# Designing a minibinder against NADH-quinone oxidoreductase

The target is an NADH-quinone oxidoreductase sequence, possibly a single domain, from a Chloroflexota bacterium.

Target sequence: MLHPATTATLSPKEIVSRIESLAGPSYEKGRVDHGDAVVAVTPDAWPKLFEALRTDSELSFEQLIDITAVHWPLDDGREFELVWQFRSLSKNLYARVTTRLADGTGVNSATQTFASANYLEREVYDLFGIDFQGHPNLKRILLPQEYEGHPLRKEYPVEGPNFPEDAHRNDLFGELDPDDFWSAIDRAAEE

Starting binder, an 87-residue helical minibinder: MSLKEKVEKNPKYLELFSFVLNIFKYAYKNREEIFGPDFDIEKFYADLRRIAFKLFKFYIPELSDEEIEELADGILLLFKEKIKENQ

This is the structural model for those sequences.
């Protein structure tokens, strides 16, 4: 969360312009989306742009808050849109930077610049199957290693071919009753 | 139509709840390997909630974001309660 006393030092448009300058020939497009800077760059921007975003004196993006993806299976050669969310606490700034990737190509890891990327990249790898080159330990983190497929790809069925029904069942829970879900939803809504 | 009625109309969505909960169980079981000494249970819960939102939104896109938040909050609360029962 932002410090309440800190005023943003750049407008969203100024953030876009600064990122465009740092990305140079890798810059594709910038916009302001509901008050937030959003910049698309080609994959070759990385990893150098991670360092530039963190160390630039006007941006000072000390935090990488989240990495996520969107899968567009019909966009041949550009099926994935990776989204990094950056925060400057010192400058009270926020930006999203995006990159389109072909399925199977991967992208350079942010882990050398942002420690938070370690878990976030493993999550994206696990759920989407996107490779992060240079990650020190890119393994599934949410699903068992033997699990087949990646559940956030658009073609993936809900049941999945290798559903992990029983691996941890006896350690934590008994057999799940749907009424337990609805009872918990009702209790959570009352809080 | 109530949220329960919307979800229960398609039986596959109930299997999704089990799938999400199994993801939570696996992550919790492996928490020492994943986080080591930096493990923070409240950050872990926030991450699980965010992941549940993504999965529910992906598989039940006809629900509003508010309805998806209700599902995510509920499954997280159920998980927290089950963890406490097994301690």
């Amino acid at each position: 969360m932002l410090h309440p006393a800190t005023t943003a030092t750049l407008s969203p448009k100024e953030i876009v312009s600064r990122i465009e300058s740092l990305a140079g020939p890798s810059y594709e497009k910038g916009r302001v989306d509901h008050g937030d800077a959003v910049v698309a760059v080609t994959p070759d921007a990385w990893p150098k742009l991670f360092e530039a975003l963190r160390t630039d004196s006007e941006l000072s993006f000390e935090q990488l808050i989240d990495i996520t993806a969107v899968h567009w299976p019909l966009d041949d050669g550009r099926e994935f849109e990776l989204v990094w969310q950056f925060r400057s606490l010192s400058k009270n700034l926020y930006a999203r930077v995006t990159t389109r990737l072909a399925d199977g190509t991967g992208v350079n890891s942010a882990t050398q610049t942002f420690a938070s990327a370690n878990y976030l990249e493993r999550e994206v790898y696990d759920l989407f199957g996107i490779d992060f080159q240079g990650h020190p330990n890119l393994k599934r983190i949410l699903l068992p290693q033997e699990y087949e497929g990646h559940p956030l790809r658009k073609e993936y069925p809900v049941e999945g071919p290798n559903f992990p029904e029983d691996a941890h069942r006896n350690d934590l829970f008994g057999e799940l009753d749907p009424d337990d879900f609805w009872s918990a939803i009702d209790r959570a809504a009352e809080e | 139509m109530s949220l329960k009625e919307k979800v229960e109309k398609n039986p596959k969505y109930l299997e999704l709840f089990s799938f999400v909960l199994n993801i939570f169980k696996y992550a919790y079981k492996n928490r020492e390997e994943i986080f080591g000494p930096d493990f923070d249970i409240e950050k872990f819960y926030a991450d699980l909630r965010r992941i549940a939102f993504k999965l529910f939104k992906f598989y039940i896109p006809e629900l509003s974001d508010e309805e998806i938040e209700e599902l995510a909050d509920g499954i997280l609360l159920l998980f927290k309660e089950k963890i406490k029962e097994n301690q």

The site on the target includes a strand at Asp66–Thr68, a helix bearing Tyr119, Arg122 and Glu123, loops around Leu142 and Leu152, and a largely helical stretch running from Phe173 past Phe181 and Trp182. Every structure here is computed, and every gain, loss or tie is an estimate rather than a measurement. All substitutions are in the binder, and each trial starts from the best design so far.

Trial 1. Variant L78N changes a helix 4 leucine that rests against the target's Asp180, Phe181 and Ala184. Predicted affinity roughly matches the starting design, which is retained. The polar asparagine only grazes those residues, while binder Leu77 picks up Ala184, which may compensate.

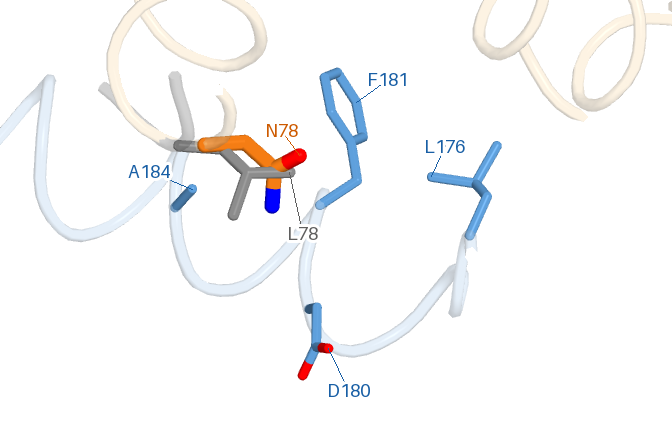
L78N beside Leu176, Asp180, Phe181 and Ala184, with the old side chain gray, the new one orange and target residues blue. Only one of the repeated predictions is pictured each time, with dashes for its possible hydrogen bonds; the text follows the consensus of the predictions, so the two can differ.

Trial 2. The binder is altered by I75V, where the helix 4 isoleucine contacts target Phe181. Its modelled grip stays about as it was, and the change is not kept. Valine still reaches the ring, so the missing methyl group seems dispensable.

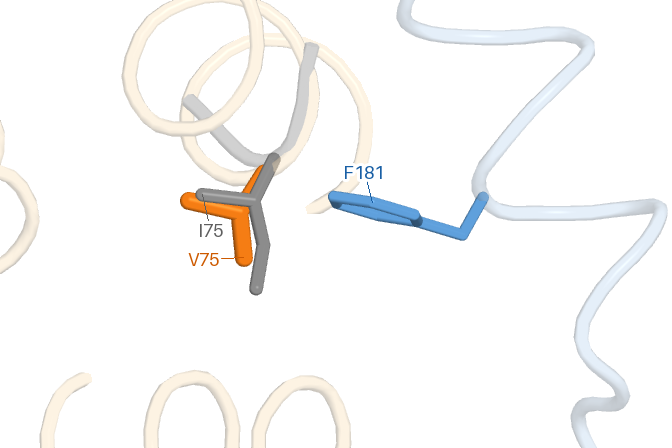
I75V with target Phe181.

Trial 3. E8D, I34Q and N86K come together. Binder Glu8 hydrogen-bonds to target Trp182, Ile34 lies against target Ile141, and Asn86 bonds to the backbone of target Leu172. Modelled in complex, the variant seems no different as a binder and is set aside. The shorter Asp8 nearly loses Trp182, Gln34 trades its nonpolar contact for a hydrogen bond to target Arg122, and Lys86 keeps the backbone bond. Gains and losses may cancel.

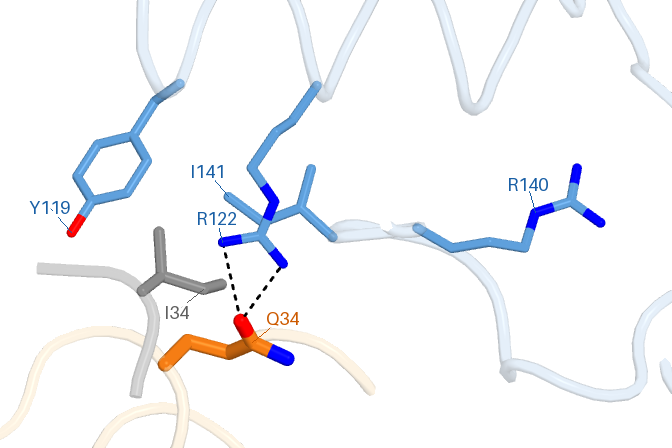
I34Q among target Tyr119, Arg122, Arg140 and Ile141.

Trial 4. S18N replaces a helix 2 serine that scarcely reaches target Leu176 and Phe181. The predicted binding outlook is positive, and this becomes the best design so far. Asn18 contacts target Glu175 and Phe181 and hydrogen-bonds to the Leu176 backbone. The longer amide probably spans a gap that serine leaves open.

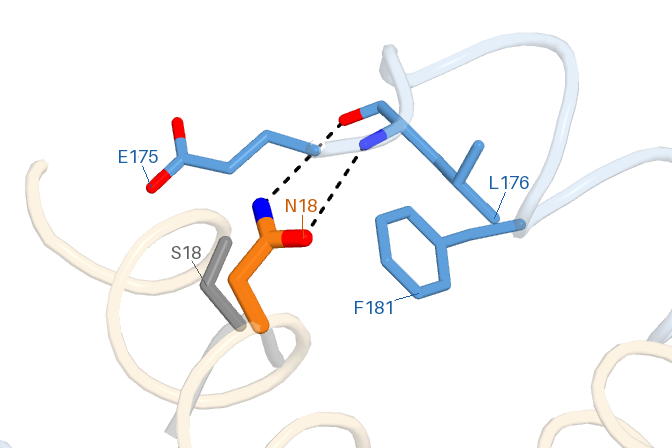
S18N with target Glu175, Leu176 and Phe181.

Trial 5. Next come K4R, A27S and F35Y. In helix 1, Lys4 lies on target Trp182; in helix 2, Ala27 has no steady partner and Phe35 meets target Tyr119. The computed verdict is a large gain, and all three are carried forward. Arg4 keeps Trp182 and adds a salt bridge to target Asp179, Ser27 brushes target Ile141 and Leu142, and Tyr35 stays on Tyr119. The unchanged binder Glu33 also gains a salt bridge to target Arg122 and a hydrogen bond to Asn137. The new polar pairs may explain the gain, but no single substitution can be credited.

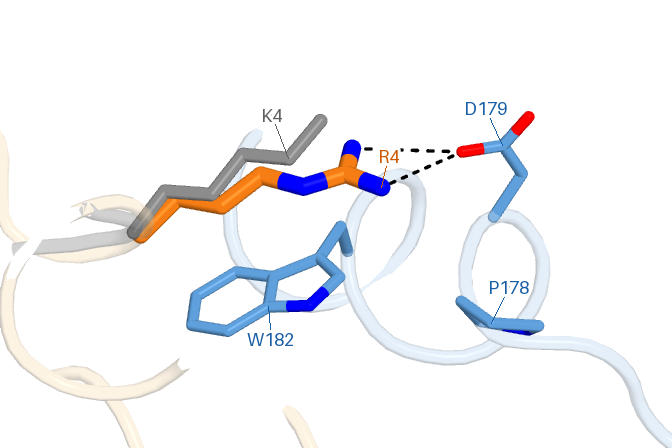
K4R with target Pro178, Asp179 and Trp182.

Trial 6. The E33Q variant changes the helix 2 glutamate paired with target Arg122 and Asn137. Its predicted binding is judged far worse than that of the best design so far, and it is dropped. Gln33 holds no steady target contact. Glutamine is nearly the same size as glutamate, so the negative charge is probably what matters.

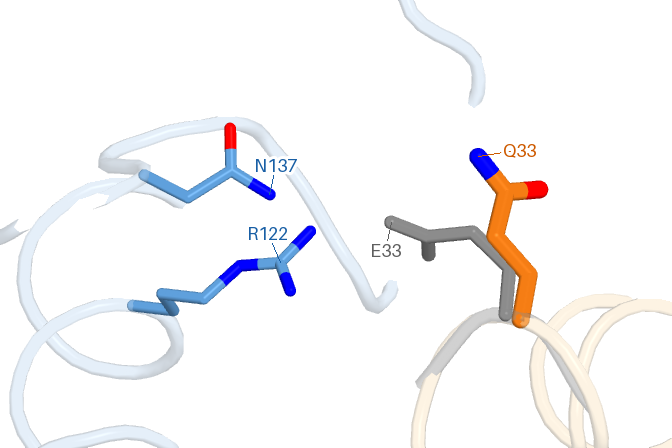
E33Q with target Arg122 and Asn137.

Trial 7. Variant E70H replaces a helix 4 glutamate touching target Ala189. Predicted affinity is about level, so Glu70 stays. The histidine makes only glancing contact with target Ile185. Neither side chain forms a charge pair with the target, which may explain the indifference.

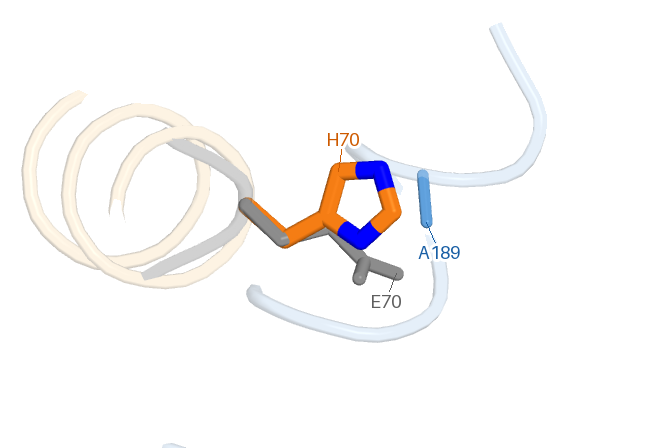
E70H near target Ala189.

Trial 8. The binder is altered by D47L, at a helix 3 aspartate lying against target Tyr119. Its modelled grip loosens, and the substitution is discarded. Leu47 hardly touches target Glu123 and Leu142, and binder Glu33 loses both Arg122 and Asn137. The cost may therefore be indirect, through disturbance of that polar cluster.

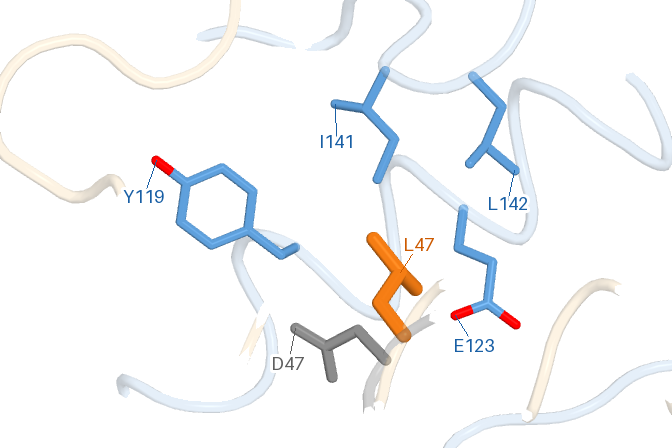
D47L among target Tyr119, Glu123, Ile141 and Leu142.

Trial 9. N22D, K25E and Y26D all fall in helix 2. Asn22 skims target Ala167 and His168, Lys25 rests on target Phe173, and Tyr26 covers target Ile141 through Pro144. Modelled in complex, the variant appears to be a weaker binder and is not kept. Asp22 bonds to the His168 backbone, Glu25 shifts to target Asn170 and Leu172, and Asp26 forms a salt bridge with target Arg169. These polar gains apparently fail to repay the lost nonpolar packing, though the three effects cannot be separated.

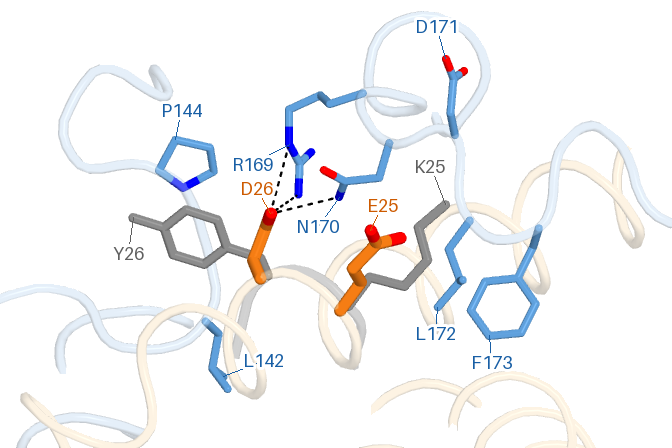
K25E and Y26D with target Leu142, Pro144 and Arg169 through Phe173.

Trial 10. E33A shortens the side chain that engages target Arg122 and Asn137 to a methyl group. The predicted outlook is strongly negative, and Glu33 remains. Ala33 has no steady partner, and binder Ile51 loses target Tyr119. As with glutamine, the missing carboxylate is the likely cause.

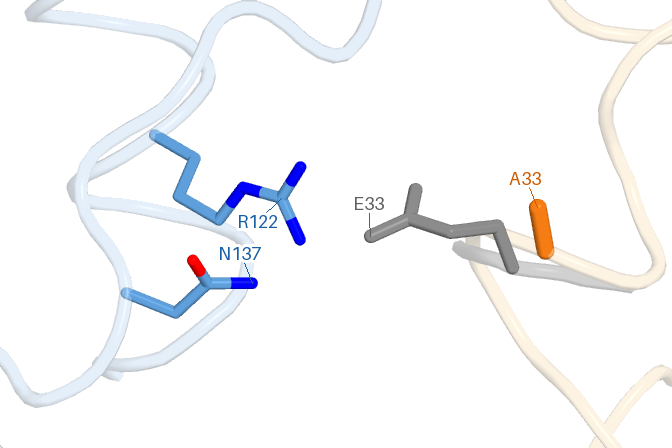
E33A with target Arg122 and Asn137.

Trial 11. F19H, D47H and L78I are combined. Phe19 in helix 2 sits against target Leu143, Pro151 and Phe163, Asp47 against target Tyr119, and Leu78 against target Phe181 and Ala184. The computed verdict is a large loss, so none is kept. His19 contacts target Tyr147 and Phe163 but gives up Leu143 and Pro151, His47 hydrogen-bonds to target Glu123, and Ile78 leaves Phe181. Binder Glu33 again loses its partners. Both that loss and a more polar ring in a hydrophobic patch could contribute.

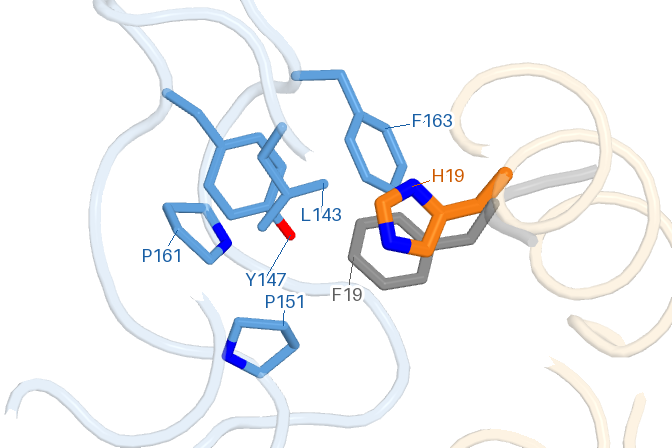
F19H among target Leu143, Tyr147, Pro151, Pro161 and Phe163.

Trial 12. The L55F variant enlarges a helix 3 leucine that contacts target Leu152. Its predicted binding is judged about equivalent, and Leu55 stays. The ring reaches target Leu127 and Pro151 as well as Leu152. There seems to be room for it, but the contacts do not explain why it brings no benefit.

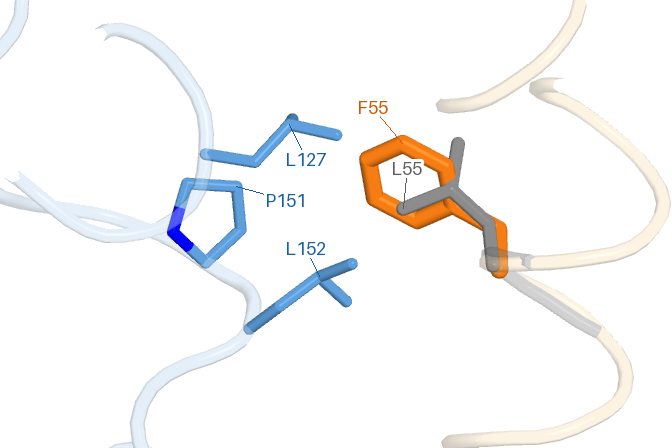
L55F with target Leu127, Pro151 and Leu152.

Trial 13. This variant carries E8G, E33M and D47F. Glu8 now only grazes target Trp182, Glu33 pairs with target Arg122 and Asn137, and Asp47 meets target Tyr119. Predicted affinity falls sharply, and the variant is dropped. Gly8 remains marginal, Phe47 lies against target Glu123, Ile141 and Leu142, and Met33 finds no steady partner. Given the single substitutions at position 33, losing the glutamate could suffice to explain the fall.

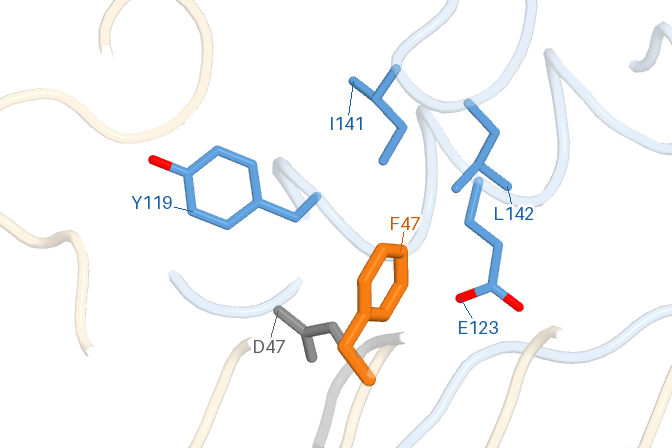
D47F among target Tyr119, Glu123, Ile141 and Leu142.

Trial 14. The binder is altered by K12E, E33R and L78F. Lys12, in a loop, touches target Glu159, Glu33 engages target Arg122 and Asn137, and Leu78 contacts target Phe181 and Ala184. The modelled grip loosens greatly, and nothing is carried forward. Phe78 extends to target Phe173, Leu176 and Asp180, but Glu12 and Arg33 hold no steady contacts. Each charge reversal puts like charge where a former partner lies, so repulsion is plausible.

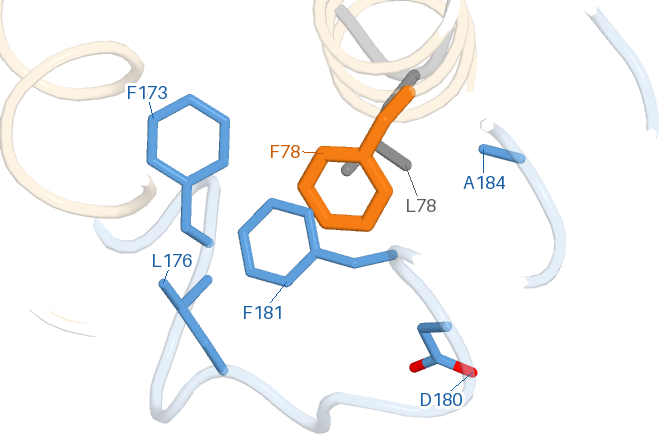
L78F with target Phe173, Leu176, Asp180, Phe181 and Ala184.

Trial 15. E8D is joined by F79Q and I83M. Glu8 brushes target Trp182; in helix 4, Phe79 lies on target Phe173 and Ile83 skims Leu172 and Phe173. Modelled in complex, the variant appears to be a much weaker binder and is set aside. Gln79 still touches Phe173, Asp8 and Met83 have no steady partners, and binder Leu14 and Asn18 lose target Phe181. Since E8D also appears in the neutral trial 3, suspicion falls on helix 4, perhaps on the loss of the aromatic ring.

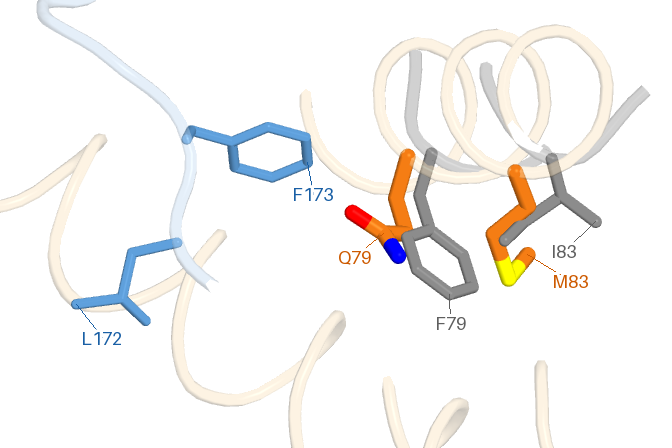
F79Q and I83M with target Leu172 and Phe173.

Trial 16. R4S, V7A and I51V each shorten a side chain. Arg4 pairs with target Asp179 and, like Val7, rests on target Trp182, while Ile51 in helix 3 contacts target Tyr119, Glu123 and Leu142. The predicted outlook is neutral, and the best design so far stands. Ser4 and Ala7 still touch Trp182, Ser4 hydrogen-bonds to target Asp186, and Val51 gives up only Tyr119. The Arg4 salt bridge thus seems replaceable, at least in this combination.

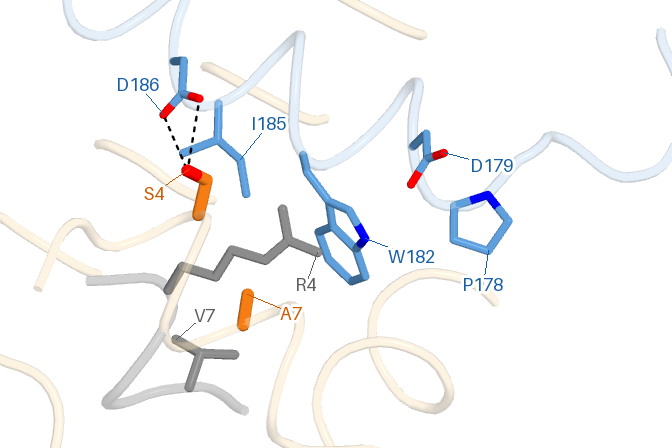
R4S and V7A with target Pro178, Asp179, Trp182, Ile185 and Asp186.

Trial 17. D47E, I75L and L78F are tested together. Asp47 meets target Tyr119, Ile75 and Leu78 both contact target Phe181, and Leu78 also touches Ala184. The computed verdict is a large loss, and the variant is discarded. Leu75 and Phe78 keep Phe181, but the longer Glu47 brings its charge close to target Glu123, and binder Glu33 loses its salt bridge. Repulsion and the broken pair are likely contributors, although the helix 4 changes may share the blame.

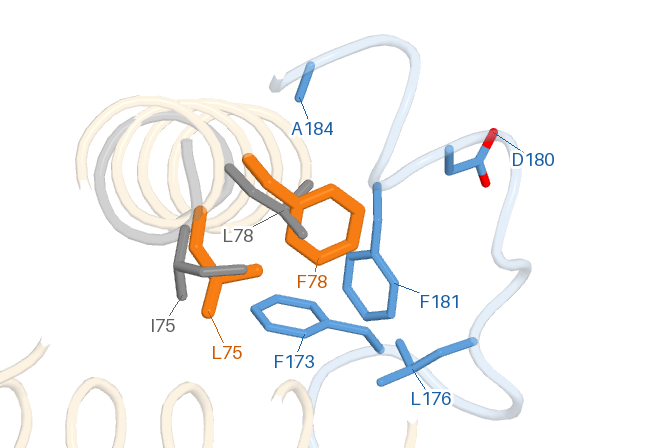
L78F and I75L with target Phe173, Leu176, Asp180, Phe181 and Ala184.

The best design overall is that of trial 5, carrying K4R, S18N, A27S and F35Y. It has a confidently modelled interface and is predicted to bind far better than the start.

Final sequence: MSLREKVEKNPKYLELFNFVLNIFKYSYKNREEIYGPDFDIEKFYADLRRIAFKLFKFYIPELSDEEIEELADGILLLFKEKIKENQ

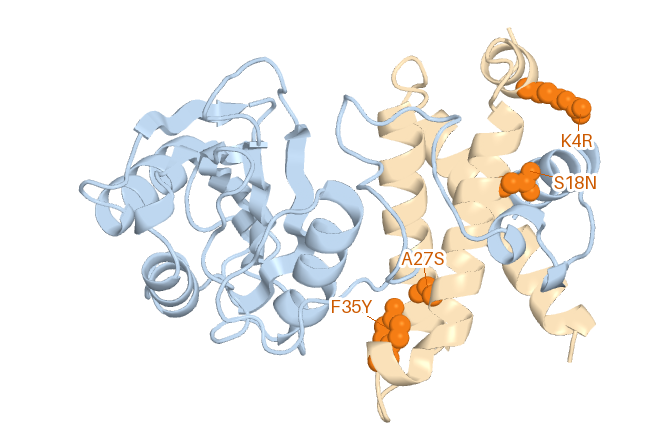
The whole final complex, with the target pale blue, the binder pale orange and the side chains that differ from the start as orange spheres.

What does this target want? The predictions most clearly favor glutamate at binder position 33, facing target Arg122 and Asn137. They also favor aspartate at 47, since every variant replacing it fares worse and lacks that salt bridge, though only leucine is tested alone. Asparagine is preferred to serine at 18, beside target Phe181. Arg4, Ser27 and Tyr35 are supported only as a group.

The modelled interface also rests on aromatic side chains: binder Phe19 and Tyr26 on the target loop around Leu143, Phe79 on target Phe173, and Phe17 on target Phe181 and Trp182. Variants that make position 19, 26 or 79 more polar all lose ground, always alongside other substitutions. Binder Arg50 and Lys54 supply positive charge to target Asp66 and Glu123, but are never varied.

Positions 55, 70, 75 and 78 each tolerate a single substitution without predicted benefit. The predictions argue against removing or reversing the charge at 33, placing a larger side chain at 47, or trading aromatic packing for polar contacts. Extra contacts alone do not assure better predicted binding.